# Interface swaps in a nanobody against a bacterial flavin reductase family protein

## The starting design and its pose

The target was a flavin reductase family protein from bacteria, possibly a single domain of it. The binder was a nanobody of 117 residues, and both chains are numbered sequentially from the first residue shown.

Target sequence: YRDVLGNYPTGVVVITAIDTGGNPAGMAVGSFTSVSLDPPLVAFLPDKSSTSFPKIRTANGFCVNVLAADQEDVCRGFAMRGGDKFAGVEWKPTLSGAPRLEGVSAWIDCEFESITEAGDHYIVLGRVLELDAPGPDVP

Starting design: EVQLVESGGGLVQPGGSLRLSCVGSGRIFSAPVNGWYRQAPGQEPEFLARISIFGEPKYADSVKGRFTISRDLAKSTVYLQMDYLKPEDTAVYYCNAFRFMELGLAWGQGTQVTVSS

The two are predicted to dock like this:
């Protein structure tokens, strides 16, 4: 018997944070992974050309938002260059202050562990502070 | 593949208690986040309780003080102790598990709890 209903977009998440001016910032990334269980660590690989990552890296922490299958429009909005990415997007602050988006399959609140250059990308390592997985669908 | 099976539901009188169990089949989970949710007919699903990856419980205000989440990772089992049950607690109760290293979410099929005299 199999009852698997979880369906996370593999490797595609929205990273959110509050910048030094108190404004929300966010970016869609296709390079997210869990790294370690003890301590719990995650990673993502932002492109150096990102206009959002310079804001995100100034934050006290960040939230990884694992989007639900029905949130393609949210993902597309955060992948676009420019504009108000948070227009029409509901969110609440996490422990780190980062935006936890409403309706997500899971969210992971993190503080920065390290940021390392890797060619035309960065490697960002996050240390997990808190997470929840409410899921987009209840069976 | 991880599968979850709830048990322990049933009919109980107001003021009574039930203990729900949620057993993971197959193999031992790696460090999951476990939760309990409920859904009454015609209502949206409601979060009840969560045990974090660090083992810390959190509760919805509606059940705090009456419900207790616990788990036994060696037995791949999560429990929900429900005390002082009210007719408003009547619902189908679901457990879930987010497996951190697999980045996967699993839900159980649910167990009915009915609080009625």
């Amino acid at each position: 018997y199999r009852d698997v209903l979880g369906n996370y977009p593999t490797g595609v998440v929205v990273i959110t944070a509050i910048d030094t001016g108190g404004n929300p910032a966010g970016m869609a990334v296709g390079s997210f992974t869990s790294v370690s269980l003890d301590p719990p660590l995650v990673a993502f690989l932002p492109d150096k050309s990102s206009t959002s990552f310079p804001k995100i890296r100034t934050a006290n922490g960040f939230c990884v938002n694992v989007l639900a299958a029905d949130q393609e429009d949210v993902c597309r909005g955060f992948a676009m260059r420019g504009g108000d990415k948070f227009a029409g997007v509901e969110w609440k602050p996490t422990l780190s202050g980062a935006p936890r988006l409403e309706g997500v399959s899971a969210w992971i609140d993190c503080e920065f562990e390290s940021i390392t250059e890797a060619g035309d990308h960065y490697i960002v390592l996050g240390r997990v502070l808190e997470l929840d997985a409410p899921g987009p669908d209840v069976p | 593949e991880v599968q979850l099976v709830e048990s322990g539901g049933g009919l109980v009188q107001p003021g009574g208690s039930l203990r729900l169990s949620c057993v993971g089949s197959g193999r031992i989970f790696s460090a999951p986040v476990n939760g309990w949710y409920r859904q009454a007919p015609g209502q949206e699903p409601e979060f009840l309780a969560r045990i974090s990856i660090f083992g810390e419980p959190k509760y919805a205000d509606s059940v705090k003080g009456r419900f207790t989440i616990s788990r036994d990772l060696a037995k791949s089992t999560v429990y929900l102790q429900m005390d002082y049950l009210k007719p408003e607690d009547t619902a189908v109760y679901y457990c879930n598990a987010f497996r951190f290293m697999e980045l996967g979410l699993a839900w159980g099929q649910g167990t009915q709890v009915t609080v009625s005299s």

Every structure and every effect on binding reported here was computed by a structure prediction model, not measured.

In the modelled pose, the binder's three variable loops (CDRs) faced the target. In CDR1, V33 packed against target L131. In CDR2, R50 formed a salt bridge with target D132, I53 packed against P40, and F54 covered P40, V128 and L129. CDR3 supplied most of the nonpolar surface: F98 met A106, L131 and A133, F100 sat among S34, L37, V42, V128 and L131, and L103 packed against F32. The backbones of F100 and M101 both hydrogen-bonded to target S34.

Each mutant below was built on the reference, meaning the best design so far.

## F to V at position 98, F to S at position 100, M to D at position 101

Seemingly, this CDR3 mutant's predicted affinity for the target was lower than that of the reference, which stayed unchanged. In the reference, F98 and F100 filled nonpolar target surface around L131, while M101 packed on L37. The model gave no reliable placement for the replacements. The likely reason is lost nonpolar bulk, since V is smaller than F and both S and D are polar, but the swaps cannot be separated.

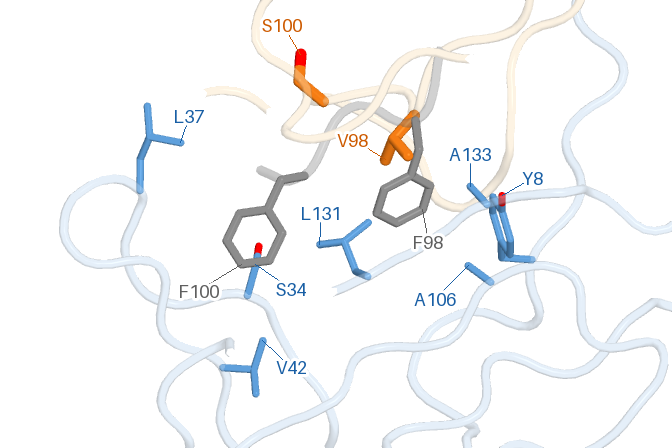
Close-up of the swaps F to V at position 98 and F to S at position 100, laid onto the earlier design's pose, with the old side chains gray, the new ones orange and target residues including S34, L37, L131 and A133 blue. Dashes in these pictures mark polar contacts in a single prediction; the text follows the consensus of the predictions, so the two can differ.

## P to V at position 32, S to T at position 52

This mutant was predicted to lose affinity, and the reference was kept. P32 in CDR1 and S52 in CDR2 had no steady contact with the target beforehand, and the mutant's pose was too uncertain to read. The contacts therefore do not explain the result.

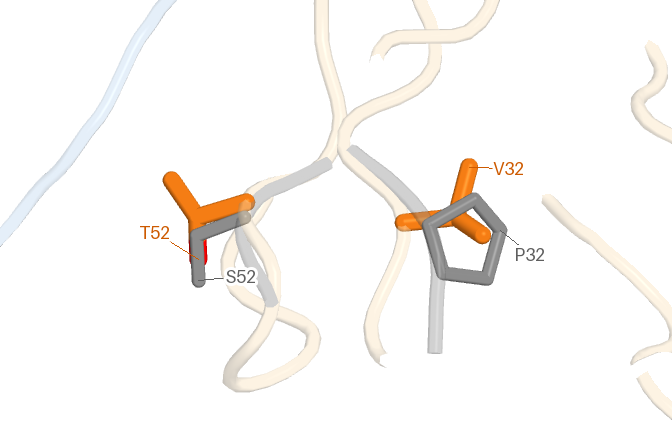
Close-up of the swaps P to V at position 32 and S to T at position 52, with no target residue near enough to be drawn.

## I to M at position 53, L to H at position 105

In this mutant, the modelled interaction with the target was strengthened, and both swaps were carried forward. In CDR2, I53 had packed on target P40; M53 kept that contact and added L131. In CDR3, L105 had made only faint contact with V4, A133 and G135, whereas H105 packed against G135 and P136. F54 lost its contact with P40. The longer, flexible M side chain may have helped by reaching more nonpolar surface, though the share of each swap is unknown.

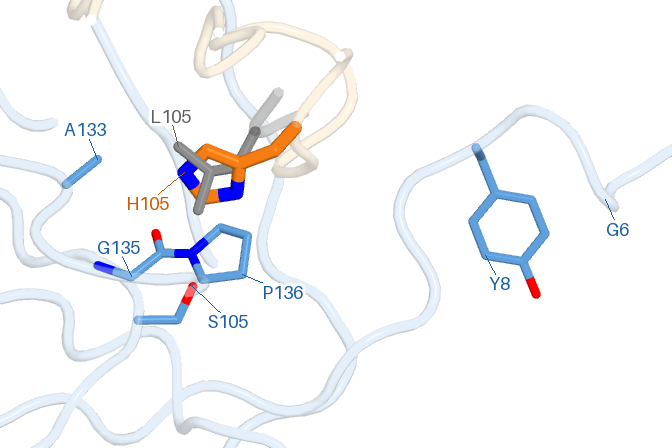
Close-up of the swap L to H at position 105, with target residues including A133, G135 and P136.

## E to K at position 56, K to I at position 58, F to L at position 100, M to R at position 101

Seemingly, this mutant's predicted affinity was higher than the reference's, and all its swaps were carried forward. In CDR2, E56 had sat near target E130, a residue of like charge; K56 removed that clash but made no steady contact. I58 gave up a salt bridge between K58 and target D132. In CDR3, L100 packed on F32, S34 and I108, a smaller set than F100 had covered, and R101 only grazed S34. The backbone hydrogen bonds from both positions to S34 were gone. Relief of the repulsion at E130 is a plausible reason for the gain, but no single swap can be credited.

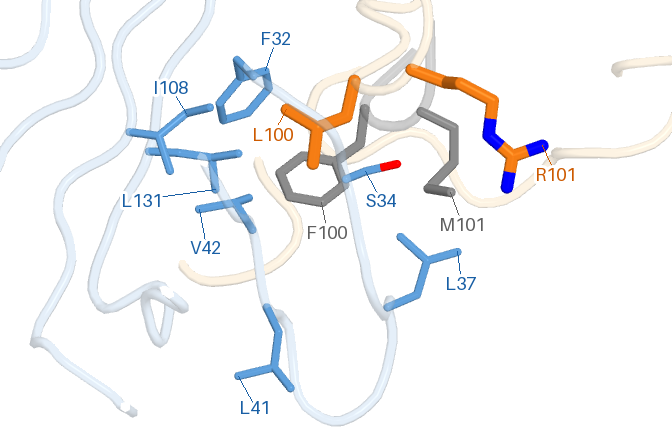
Close-up of the swaps F to L at position 100 and M to R at position 101, with target residues including F32, S34, I108 and L131.

## A to I at position 31, H to F at position 105

This mutant was predicted to keep its affinity, at about the level of the reference, which was retained with A31 and H105. Position 31, in CDR1, had no steady target contact before or after. At position 105, F packed on A133, G135 and P136, where H had made only light contact. Elsewhere, the Y37 side chain gained a hydrogen bond to the backbone of target P136, while F54 lost its packing on V128 and L131. These gains and losses may have offset each other.

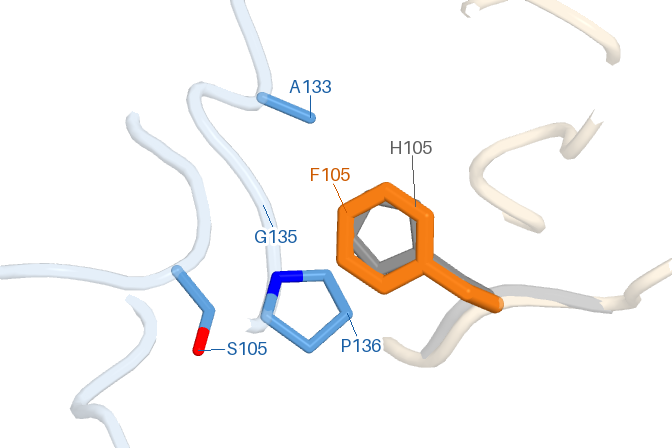
Close-up of the swap H to F at position 105, with target residues S105, A133, G135 and P136.

## S to T at position 52

In this mutant, the modelled interaction with the target was strengthened, and T52 was carried forward. S52 had only brushed target L131; T52 hydrogen-bonded to E130 and packed on D132. M53 also gained a backbone-to-backbone hydrogen bond with L131. T keeps the hydroxyl of S and adds a methyl group, which probably suits a site offering both polar and packing contacts. The same swap had appeared in a weaker mutant, but alongside P to V at position 32 and on an earlier reference.

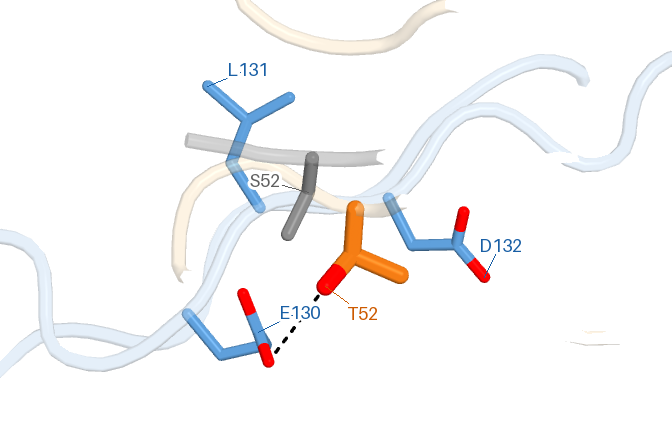
Close-up of the swap S to T at position 52, with target residues E130, L131 and D132.

## F to Y at position 54

Seemingly, this mutant's predicted affinity was lower than the reference's, so F54 was kept. In CDR2, F54 had packed on target V128, L129 and E130. Y54 held on to L129 and E130 and hydrogen-bonded to the backbone of V128, but lost its packing there, and M53 lost its backbone hydrogen bond with L131. The added hydroxyl apparently did not repay what was lost.

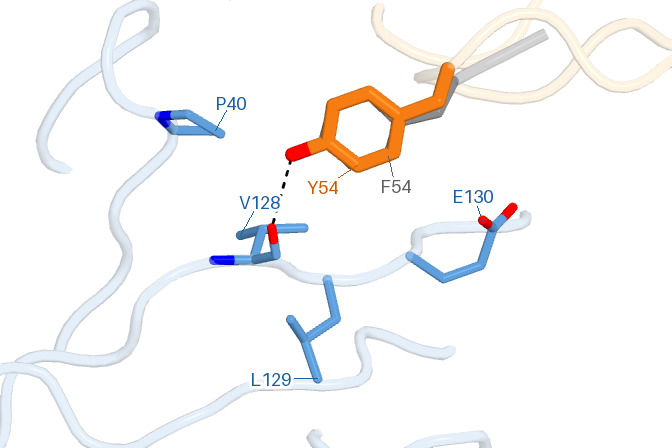
Close-up of the swap F to Y at position 54, with target residues P40, V128, L129 and E130.

## L to V at position 100

This mutant was predicted to keep its affinity, at about the reference's level, and L100 was retained. In CDR3, V100 still packed on target F32 and S34 but no longer on L131. Both side chains are nonpolar, which may be why the shorter one was tolerated.

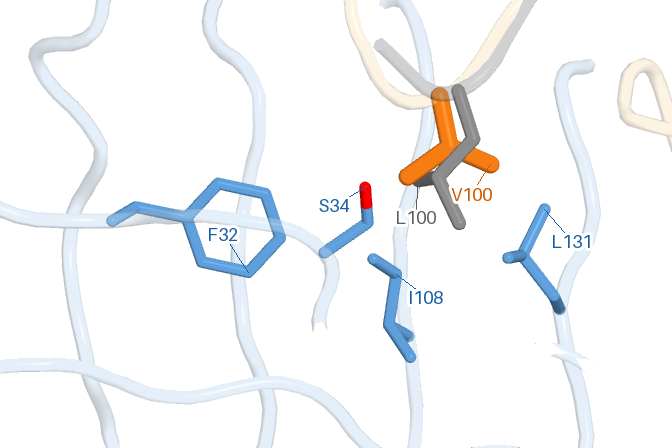
Close-up of the swap L to V at position 100, with target residues F32, S34, I108 and L131.

## F to I at position 98

In this mutant, the modelled interaction with the target was greatly weakened, and F98 was kept. F98, in CDR3, had packed on target A106, L131 and A133; the model could not place I98 with confidence. I is nonpolar too, so greasiness alone seems insufficient, and the flat aromatic ring probably matters.

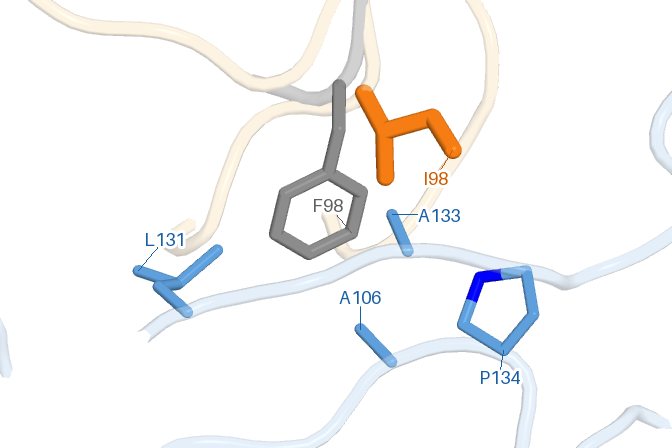
Close-up of the swap F to I at position 98, laid onto the earlier design's pose, with target residues A106, L131, A133 and P134.

## F to E at position 29, K to N at position 56, H to F at position 105

Seemingly, this mutant's predicted affinity was higher than the reference's, and all its swaps were carried forward. In CDR1, F29 had packed on target L37, which E29 hardly touched. In CDR2, N56 hydrogen-bonded to E130, where K56 had made no steady contact. In CDR3, H105 gave up a hydrogen bond to D137, and F105 packed on A133, G135 and P136 instead. The new polar contact at E130 may have contributed, but the swaps were not tested apart.

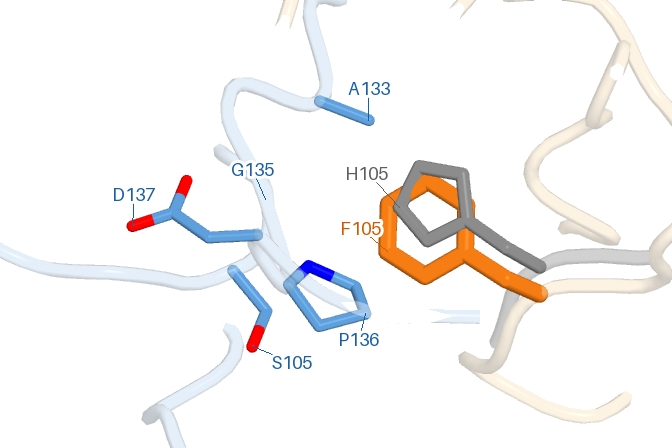
Close-up of the swap H to F at position 105, with target residues including A133, G135, P136 and D137.

## T to D at position 52, F to P at position 54, L to M at position 103

This mutant was predicted to lose much of its affinity, and the reference stood. D52 placed a negative charge near target E130 and lost the hydrogen bond T52 had made there. P54 kept only E130, losing P40, V128, L129 and a backbone hydrogen bond to E130. In CDR3, M103 actually touched more of the target than L103, adding T10 and V13. Like-charge repulsion and lost aromatic packing in CDR2 probably outweighed that, though the swaps came together.

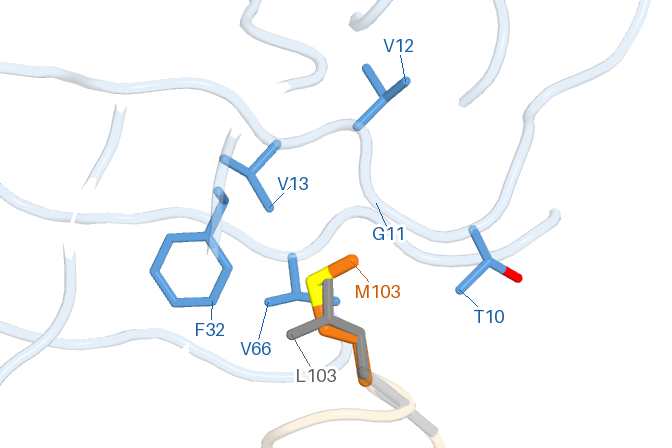
Close-up of the swap L to M at position 103, with target residues including G11, V13, F32 and V66.

## R to F at position 50, F to Y at position 54, L to Q at position 100, F to L at position 105

In this mutant, the modelled interaction with the target was greatly weakened, and the reference was kept. R50 had held a salt bridge with target D132, F54 had packed along P40 to E130, L100 on F32, S34 and L131, and F105 on A133, G135 and P136. None of the replacements was placed reliably. Loss of the positive charge facing D132 is one likely cause among several.

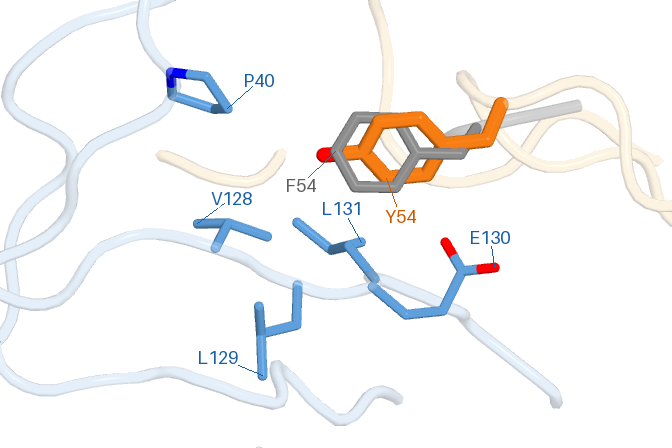
Close-up of the swap F to Y at position 54, laid onto the earlier design's pose, with target residues including P40, V128, L129 and E130.

## G to A at position 55

Seemingly, this mutant's predicted affinity was lower than the reference's, so G55 was kept. Position 55, in CDR2, had no steady target contact with either residue. Its neighbors changed, however: T52 lost its hydrogen bond to target E130, M53 its backbone hydrogen bond with L131, and V33 its packing on L131. Even a methyl group may disturb how this loop settles.

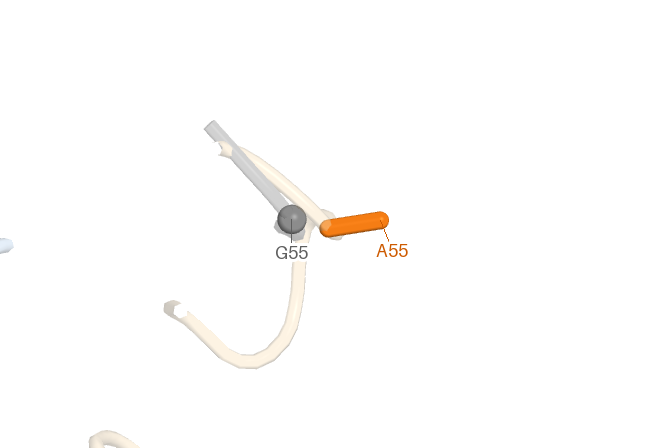
Close-up of the swap G to A at position 55, with no target residue near enough to be drawn.

## I to T at position 28, F to H at position 105

This mutant was predicted to lose affinity, and the reference stayed. Position 28, in CDR1, had no steady target contact before or after. In CDR3, H105 kept target G135 and P136 but lost A133. H is more polar than F, which may suit this nonpolar patch less well, although the change at position 28 cannot be excluded.

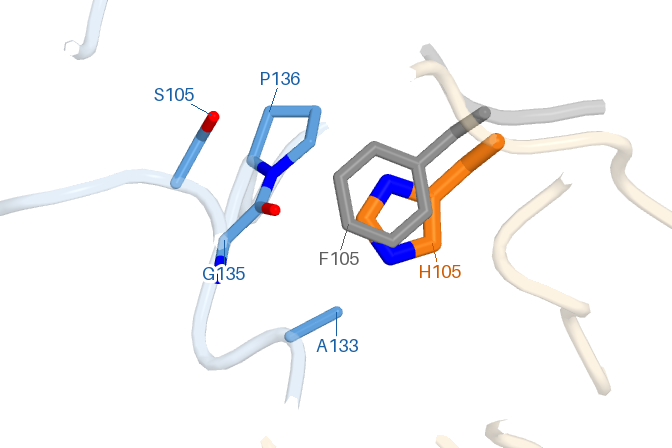
Close-up of the swap F to H at position 105, with target residues S105, A133, G135 and P136.

## F to G at position 98, L to M at position 100

In this mutant, the modelled interaction with the target was greatly weakened, and the reference was kept. F98 had packed on target A106, L131 and A133, and L100 on F32, S34 and L131; neither replacement was placed with confidence. G has no side chain to fill the space left by F, which is a likely reason, but the effect of M100 was not isolated.

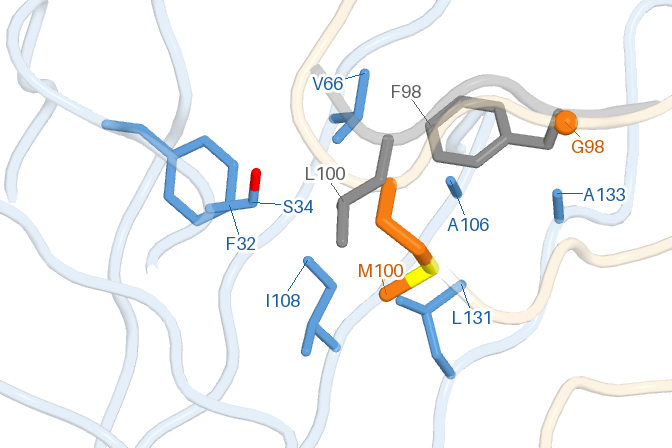
Close-up of the swaps F to G at position 98 and L to M at position 100, laid onto the earlier design's pose, with target residues including F32, A106, L131 and A133.

## The final design

The best design was the mutant with E29, N56 and F105, which also carried T52, M53, I58, L100 and R101 from earlier swaps. Its predicted affinity was far higher than the starting design's, and its modelled interface was confident.

Final design: EVQLVESGGGLVQPGGSLRLSCVGSGRIESAPVNGWYRQAPGQEPEFLARITMFGNPIYADSVKGRFTISRDLAKSTVYLQMDYLKPEDTAVYYCNAFRLRELGFAWGQGTQVTVSS

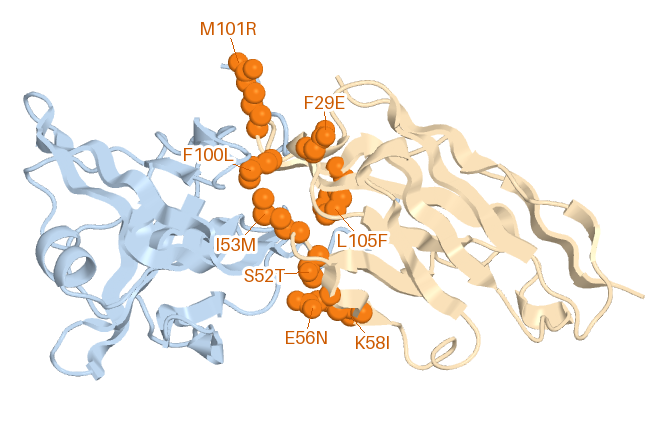
The whole final complex, with the target pale blue, the binder pale orange and the side chains that differ from the start shown as orange spheres.

## What this target wants from a binder

The predictions favor an aromatic F at position 98, against target A106, L131 and A133. V, I and G all accompanied losses there, and I did so alone. Position 100, facing F32 and S34, favors a modest nonpolar side chain: L and V scored alike, while mutants with S, Q or M fared worse in combination with other swaps.

In CDR2, the predictions favor F at position 54 over Y, and G at position 55 over A. T at position 52 helped when tested alone on a later reference, by contacting E130 and D132. Keeping R50 opposite D132 looks sensible, though its replacement was tested only among other swaps. Near E130, a neutral, polar N at position 56 accompanied a gain, whereas acidic residues are best avoided.

At position 105, F suits the patch formed by A133, G135 and P136, but its advantage over H is less certain: one mutant with that swap held level and another improved, each with other changes.